# Nanobody substitutions against the tRNA-binding domain of phenylalanine–tRNA ligase

The binder covered a surface of loops and short strands on the tRNA-binding domain of the *Bdellovibrio bacteriovorus* phenylalanine–tRNA ligase beta subunit. This surface mixed hydrophobic side chains, exposed backbone and charged residues. All structures and binding effects described here were computed, not measured.

Target: AKDFNHVVIGHILEKDKHPNADKLSLCRVSTGEGVVHQIVCGAQNHKAGDRVIVALPGAVLPGNFAIKKSAVRGVDSAGMLCSLKELGLATESEGIAILPADAPVGKAYA

Starting nanobody: QVQLVESGGGLVQVGGSLRLSCVVSGSVRRVILEGWYRQAPGKRREMVADITNHGATDYAGSVKGRFTISRDNAKKTSYLQMNNVKPEDTGVYYCRLDSYEEYWGQGTQVTVSS

Co-folded model of the target and the binder:
């Protein structure tokens, strides 16, 4: 990452409904090398198979926005699936950013 | 520090409408879900409506089609529009915000009169 630490390209392996909030999803997201993260997401525009932008714990996004592990409605979340707006790359966005299918999983997003 | 303040509660006639507001003050770092809950005397607090940080909404079956949750990001305010209210909608309404921590407002009373 040229501008962001701990922001990497991920691959959604599975997407399920959150057990305690029907409009949240529980995603299993690969960041390569056998590492898979559980991430709770409120967007509706993603599916299993998508390449996405993952802010892992330790990332600091625009506005001094530190990403850390949390529990959301009792389910652990180890990061955030980012929109372009959240990364400061757009003034508006619909849902999270979806990258081309050949985006290199695990590589820092720039 | 984060504070949630509800307003807009009060007395409303059966079949009427009421709009509740929840203003968030302070710096909230990662809102993933906002919602409205209610509690009638002697009953458990129940979910009424949720809205995600990307705008997806969900409603309790008892209010679907009558209530609408929305958000004004510029004002850091969420709204619950209550239409066609029924006696069973009487209760204390609380806003809730889920981020790295769970936050609740103090509650606002809604009373539906026949």
């Amino acid at each position: 990452a040229k501008d962001f630490n701990h922001v990497v390209i991920g691959h959604i392996l599975e997407k399920d409904k959150h057990p305690n909030a029907d409009k949240l999803s529980l995603c299993r997201v690969s960041t390569g090398e056998g590492v898979v993260h559980q991430i709770v997401c409120g967007a509706q525009n993603h599916k299993a198979g998508d390449r996405v932008i993952v802010a892992l714990p330790g990332a600091v996004l625009p506005g001094n926005f530190a990403i850390k592990k949390s529990a959301v409605r009792g389910v652990d979340s180890a990061g955030m699936l980012c929109s372009l707006k959240e990364l400061g790359l757009a003034t508006e966005s619909e849902g999270i950013a979806i990258l081309p299918a050949d985006a290199p999983v695990g590589k820092a997003y720039a | 520090q984060v504070q949630l303040v509800e307003s807009g509660g009060g007395l409303v006639q059966v079949g009427g409408s009421l709009r509740l507001s929840c203003v968030v003050s302070g710096s909230v770092r990662r809102v993933i879900l906002e919602g409205w809950y209610r509690q009638a005397p002697g009953k458990r607090r129940e979910m009424v409506a949720d809205i995600t940080n990307h705008g997806a909404t969900d409603y309790a079956g008892s209010v679907k089609g009558r209530f609408t949750i929305s958000r004004d990001n510029a004002k850091k305010t969420s709204y619950l529009q209550m239409n066609n209210v029924k006696p069973e909608d009487t209760g204390v309404y609380y806003c809730r915000l889920d981020s790295y921590e769970e936050y609740w407002g103090q509650g606002t009373q809604v009373t539906v009169s026949s």

Residues were numbered sequentially along each chain, without an antibody numbering scheme. Each substitution was made in the nanobody and compared with the parent sequence, the best design up to that point.

## Design 1: N53P

Asn53 in CDR2 only grazed target Gly42 and Glu86. Under N53P, interaction with the target was predicted to be disfavoured. No reliable binding pose emerged. Proline may have restricted a backbone shape that the loop needed.

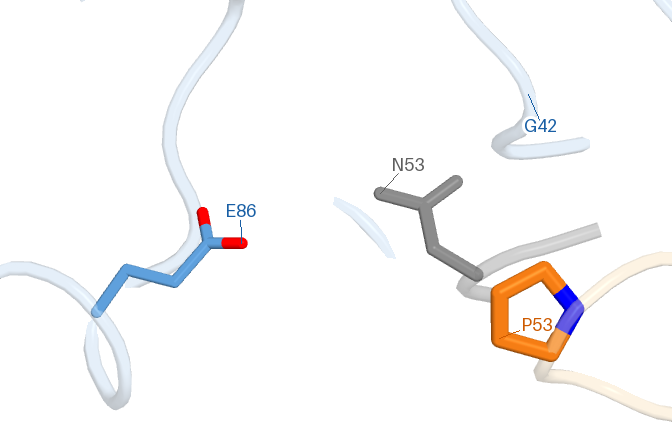
N53P near target Gly42 and Glu86, with the old side chain gray, the new one orange and target residues blue. Dashes in these pictures mark polar contacts in a single prediction; the text counts only contacts that most of the models share.

## Design 2: I32S

Ile32 in CDR1 rested against target Val40 and Val72. I32S rendered the binder far less potent in the prediction. Its placement became uncertain, probably because a small, polar serine could not cover the valines.

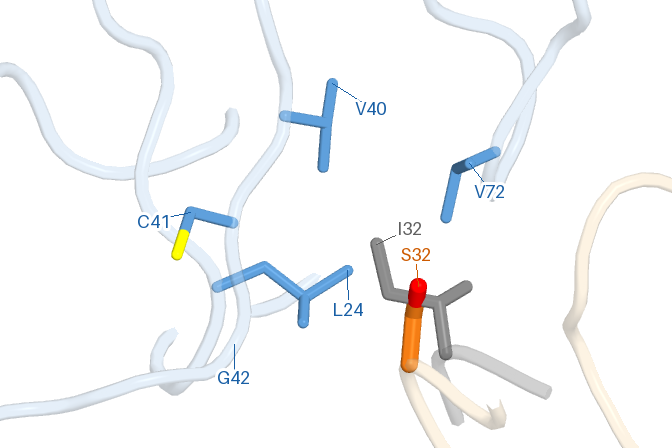
I32S with target Leu24, Val40 and Val72.

## Design 3: R30E

Arg30 in CDR1 lay against target Phe65 and Met80 and hydrogen-bonded to the Gly79 backbone. The R30E variant was expected to bind less tightly than the parent sequence. It had no dependable pose; a carboxylate probably suited this hydrophobic patch poorly.

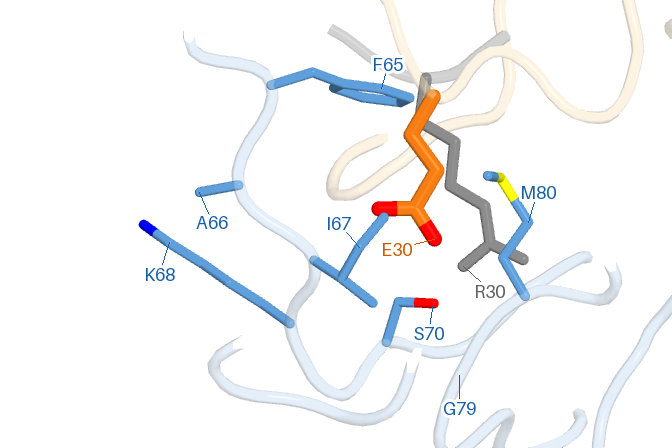
R30E with target Phe65, Gly79 and Met80.

## Design 4: N53T

This substitution replaced Asn53, at the fringe of target Gly42 and Glu86, with threonine. Under N53T, the predicted interaction was strongly disfavoured. The complex could not be modelled with confidence. Such faint contacts did not explain the loss, but β-branched threonine, like proline, may have disturbed the loop.

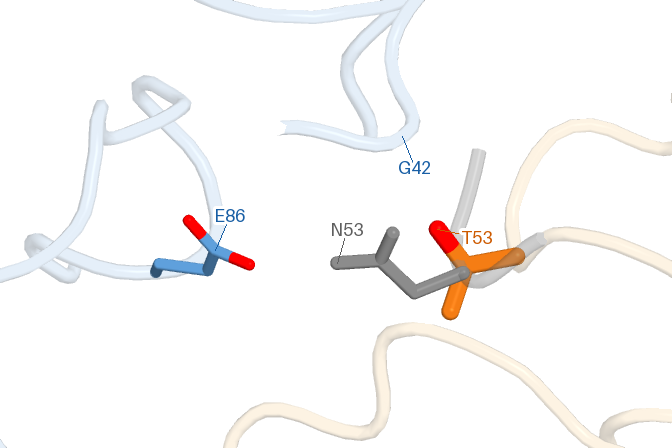
N53T near target Gly42 and Glu86.

## Design 5: R30H

Histidine replaced Arg30, which touched target Phe65, Met80 and the Gly79 backbone. R30H was predicted to make the binder more potent, and it was carried forward. His30 kept the Phe65 and Met80 packing without the Gly79 hydrogen bond, while binder Arg29 gained a hydrogen bond to the target's Gly63 backbone. A compact, largely neutral ring probably fitted the patch better than either charged residue.

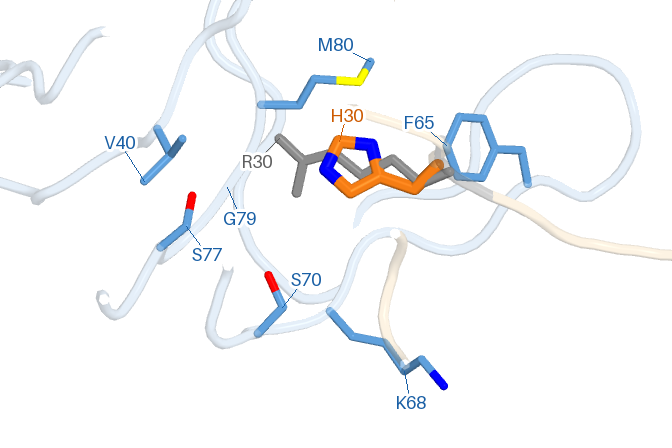
R30H with target Phe65, Gly79 and Met80.

## Design 6: A56L

Ala56 in CDR2 sat against target Lys23 and Gln44. The A56L variant was expected to bind more weakly than the parent sequence. Leucine kept those contacts and also reached target Ala43, so added contact was not enough. Its bulk may have crowded this fairly polar site.

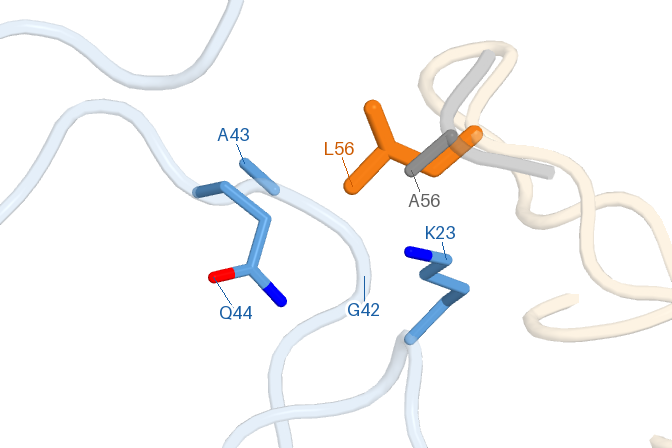
A56L with target Lys23, Ala43 and Gln44.

## Design 7: T52V

Thr52 in CDR2 contacted target Lys23, Leu24 and Gly42 and hydrogen-bonded to the Gly42 backbone. Under T52V, the computed interaction was heavily disfavoured. No convincing pose remained. Valine has nearly the same shape but no hydroxyl, which suggested that the hydrogen bond mattered.

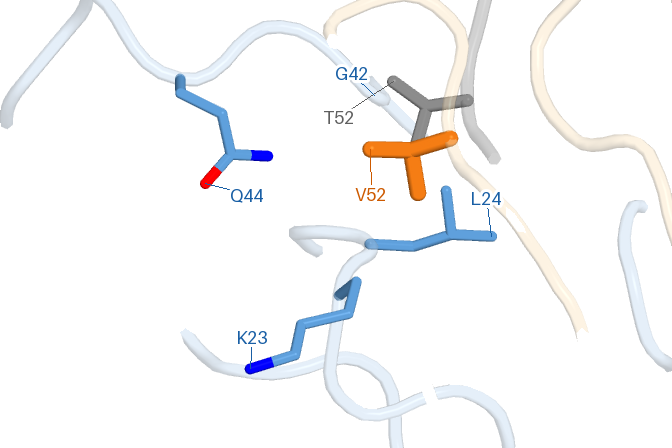
T52V with target Lys23, Leu24 and Gly42.

## Design 8: R96Q

Arg96 in CDR3 lay against target Arg73 despite their shared positive charge. R96Q left the binder much less potent in the prediction. The pose became unreliable. Arginines can stack, and that packing may have outweighed the repulsion, especially with binder Asp50 and Asp98 forming salt bridges to Arg73.

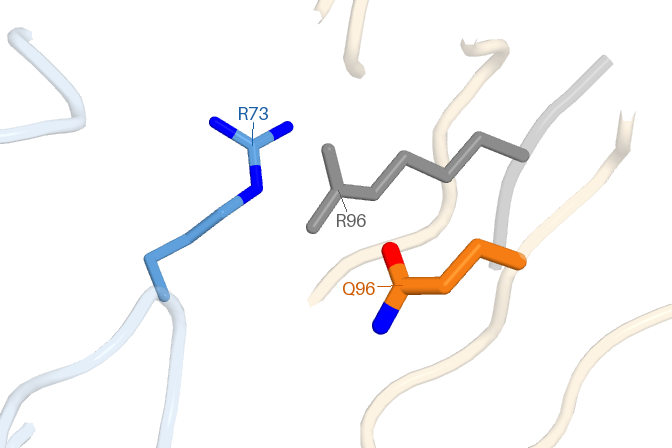
R96Q with target Arg73.

## Design 9: H54Y

His54 in CDR2 contacted target Gly42, Ala43 and Gly95. The H54Y variant was expected to bind more tightly and became the parent sequence. Tyr54 kept those contacts and extended to target Glu94 and Ile96, while binder Asp98 gained packing against target Arg73. The larger ring probably covered more of the surface left open by these small residues.

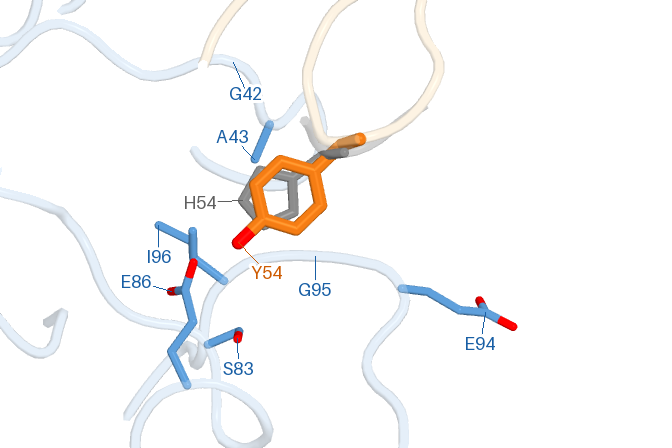
H54Y with target Gly42, Ala43, Glu94, Gly95 and Ile96.

## Design 10: Y54T

Tyr54 spanned target Gly42, Ala43 and the stretch from Glu94 to Ile96. Under Y54T, interaction was predicted to be strongly disfavoured. The binder had no well-supported placement, probably because threonine was too short to bridge these segments.

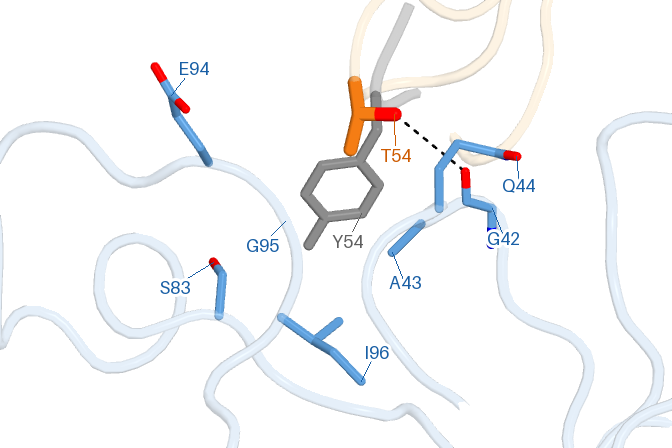
Y54T with target Gly42, Ala43, Glu94, Gly95 and Ile96.

## Design 11: N53Y

In this parent sequence, Asn53 only brushed target Gly42. N53Y was predicted to render the binder far less potent. Tyr53 made just a glancing contact with target Lys85, and binder Thr52 lost its packing against target Leu24. Proline, threonine and tyrosine had all fared worse, suggesting that asparagine helped shape CDR2.

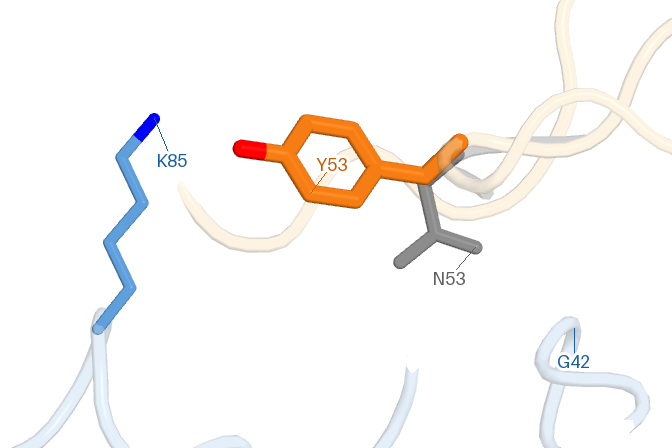
N53Y near target Gly42 and Lys85.

## Design 12: E101D

Glu101 in CDR3 had no persistent contact with the target. The E101D variant was expected to bind about as well as the parent sequence, which was retained. Aspartate also stayed clear of the target, so shortening the side chain probably mattered little.

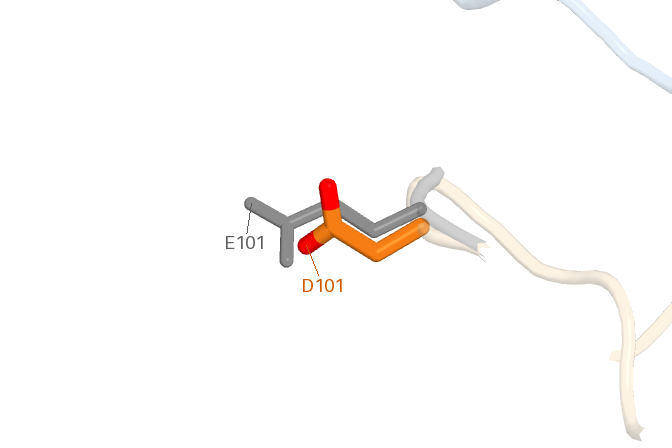
E101D, with no target residue close enough to draw.

## Design 13: E34V

Glu34 in CDR1 made no lasting target contact. Under E34V, the predicted interaction was essentially unaffected, and the parent sequence was kept. Valine made no stable contact either, suggesting that this charge contributed little to the interface.

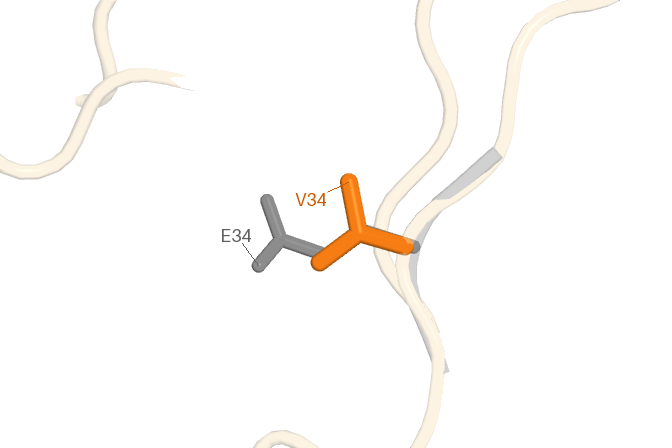
E34V, with no target residue within drawing range.

## Design 14: Y54N

Asparagine replaced Tyr54, whose ring covered target Gly42, Ala43, Glu94, Gly95 and Ile96. Y54N made the binder far less potent in the prediction. No trustworthy pose was found. As with threonine, a small polar group apparently could not stand in for a flat ring.

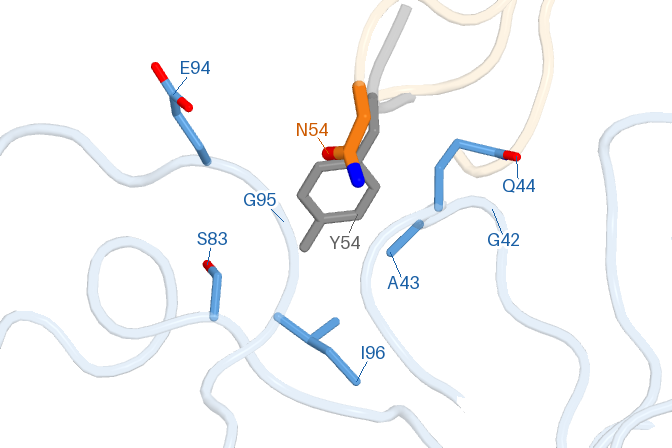
Y54N with target Gly42, Ala43, Glu94, Gly95 and Ile96.

## Design 15: L33T

Leu33 in CDR1 rested on target Leu24 and Arg73. The L33T variant was expected to bind much less tightly than the parent sequence. Thr33 kept only the Leu24 contact, and binder Tyr37 also lost its packing against Arg73. The smaller, more polar side chain probably left that arginine poorly supported.

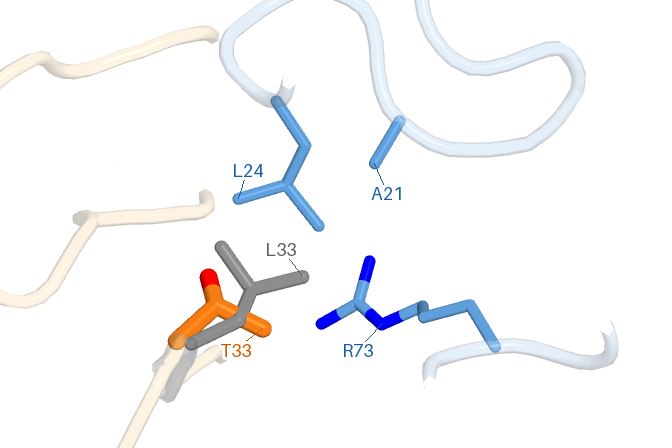
L33T with target Ala21, Leu24 and Arg73.

## Design 16: L33I

Isoleucine replaced Leu33 against target Leu24 and Arg73. Under L33I, interaction was predicted to be favoured, and the substitution was carried forward. Ile33 preserved both contacts. Binder Thr57 gained a backbone hydrogen bond to target Lys23, although binder Thr52 lost contact with Leu24. Keeping the hydrophobic bulk while moving the branch point may have seated CDR2 better.

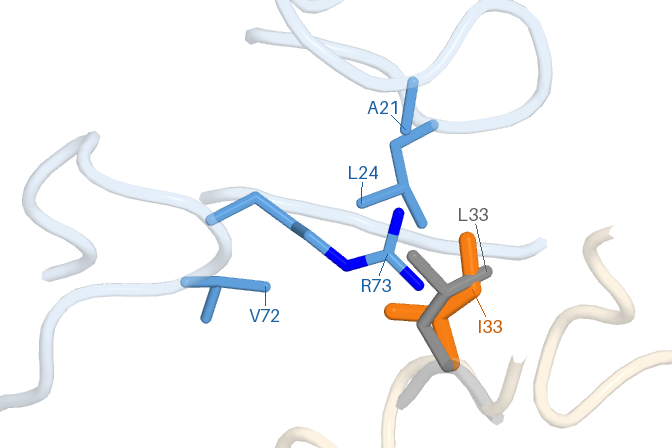
L33I with target Leu24, Val72 and Arg73.

## Design 17: Y100L

Tyr100 in CDR3 contacted target Ile67, Lys68 and Ser70 and hydrogen-bonded to the Ala66 and Lys68 backbone. Y100L was predicted to lower the binder's potency. Leu100 touched target Phe65 and Lys68 without those hydrogen bonds, and the bond from binder Thr57 to target Lys23 disappeared. Binder His30 gained a hydrogen bond to target Glu86, and binder Glu101 a salt bridge to Lys68, but these apparently did not compensate.

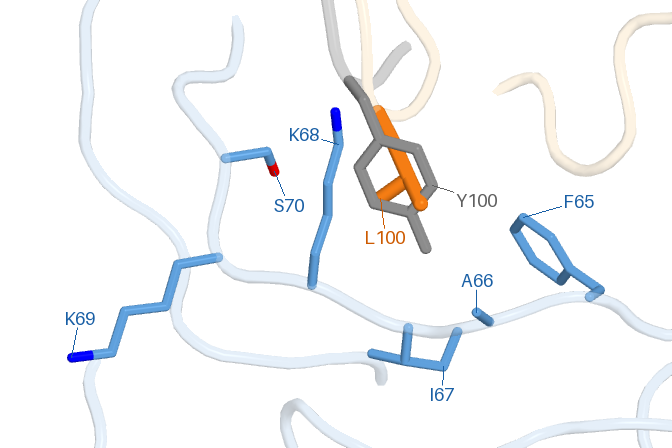
Y100L with target Phe65, Ala66, Ile67, Lys68 and Ser70.

## Design 18: R96N

Asparagine replaced Arg96 beside the like-charged target Arg73. The R96N variant was expected to bind less tightly than the parent sequence. Asn96 hydrogen-bonded to Arg73, binder Asp98 bonded to the Arg73 backbone, and binder Thr52 regained target Leu24, but binder Thr57 lost its bond to target Lys23. As with glutamine, removing the repulsion apparently did not repay the loss of arginine's packing.

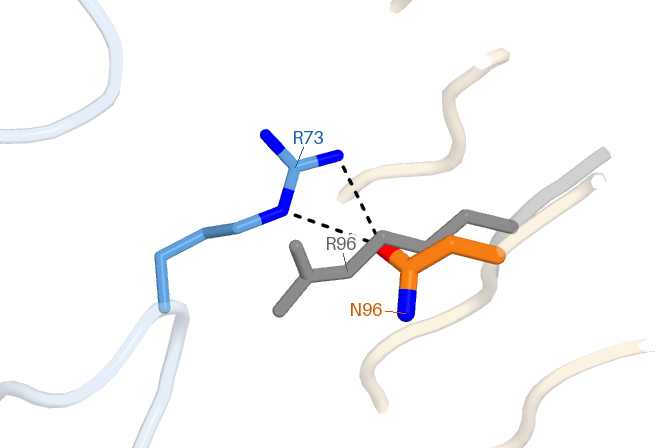
R96N with target Arg73.

## The best design

The best design combined R30H, L33I and H54Y. It was predicted to bind far better than the starting nanobody, with a confidently modelled interface.

Final nanobody: QVQLVESGGGLVQVGGSLRLSCVVSGSVRHVIIEGWYRQAPGKRREMVADITNYGATDYAGSVKGRFTISRDNAKKTSYLQMNNVKPEDTGVYYCRLDSYEEYWGQGTQVTVSS

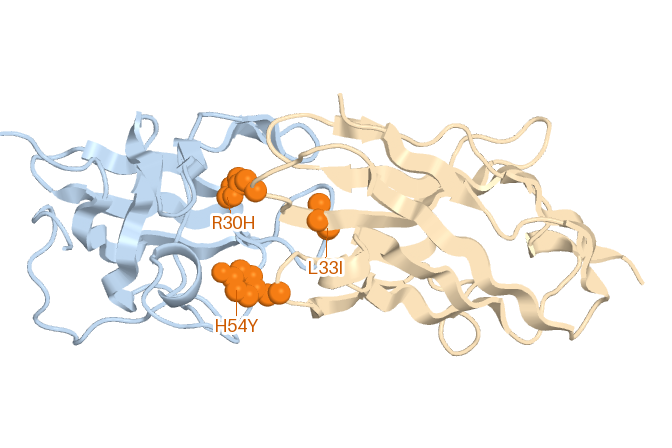
The final complex, with the target pale blue, the binder pale orange and side chains that differ from the start as orange spheres.

## What this target wants from a binder

The predictions favoured hydrophobic and ring-shaped side chains in CDR1: histidine at position 30 against target Phe65 and Met80, isoleucine at 32 against Val72, and isoleucine at 33 against Leu24 and Arg73. Glutamate at 30 and small polar residues at 32 or 33 were disfavoured.

In CDR2, they favoured the Thr52 hydroxyl at the target's Gly42 backbone, a small residue at 56, and a large aromatic ring at 54 reaching from target Gly42 to Ile96. Short polar side chains at 54 were costly. Asn53 was best left alone despite its minimal contact.

Target Arg73 was surrounded by binder Tyr37, Asp50, Arg96 and Asp98. The first, second and last of these were never varied, but the predictions favoured keeping Arg96 over either neutral amide, despite its charge. They also preferred tyrosine to leucine at 100, where it bonded to the target backbone. Binder positions 34 and 101 tolerated the substitutions tried, with no predicted gain.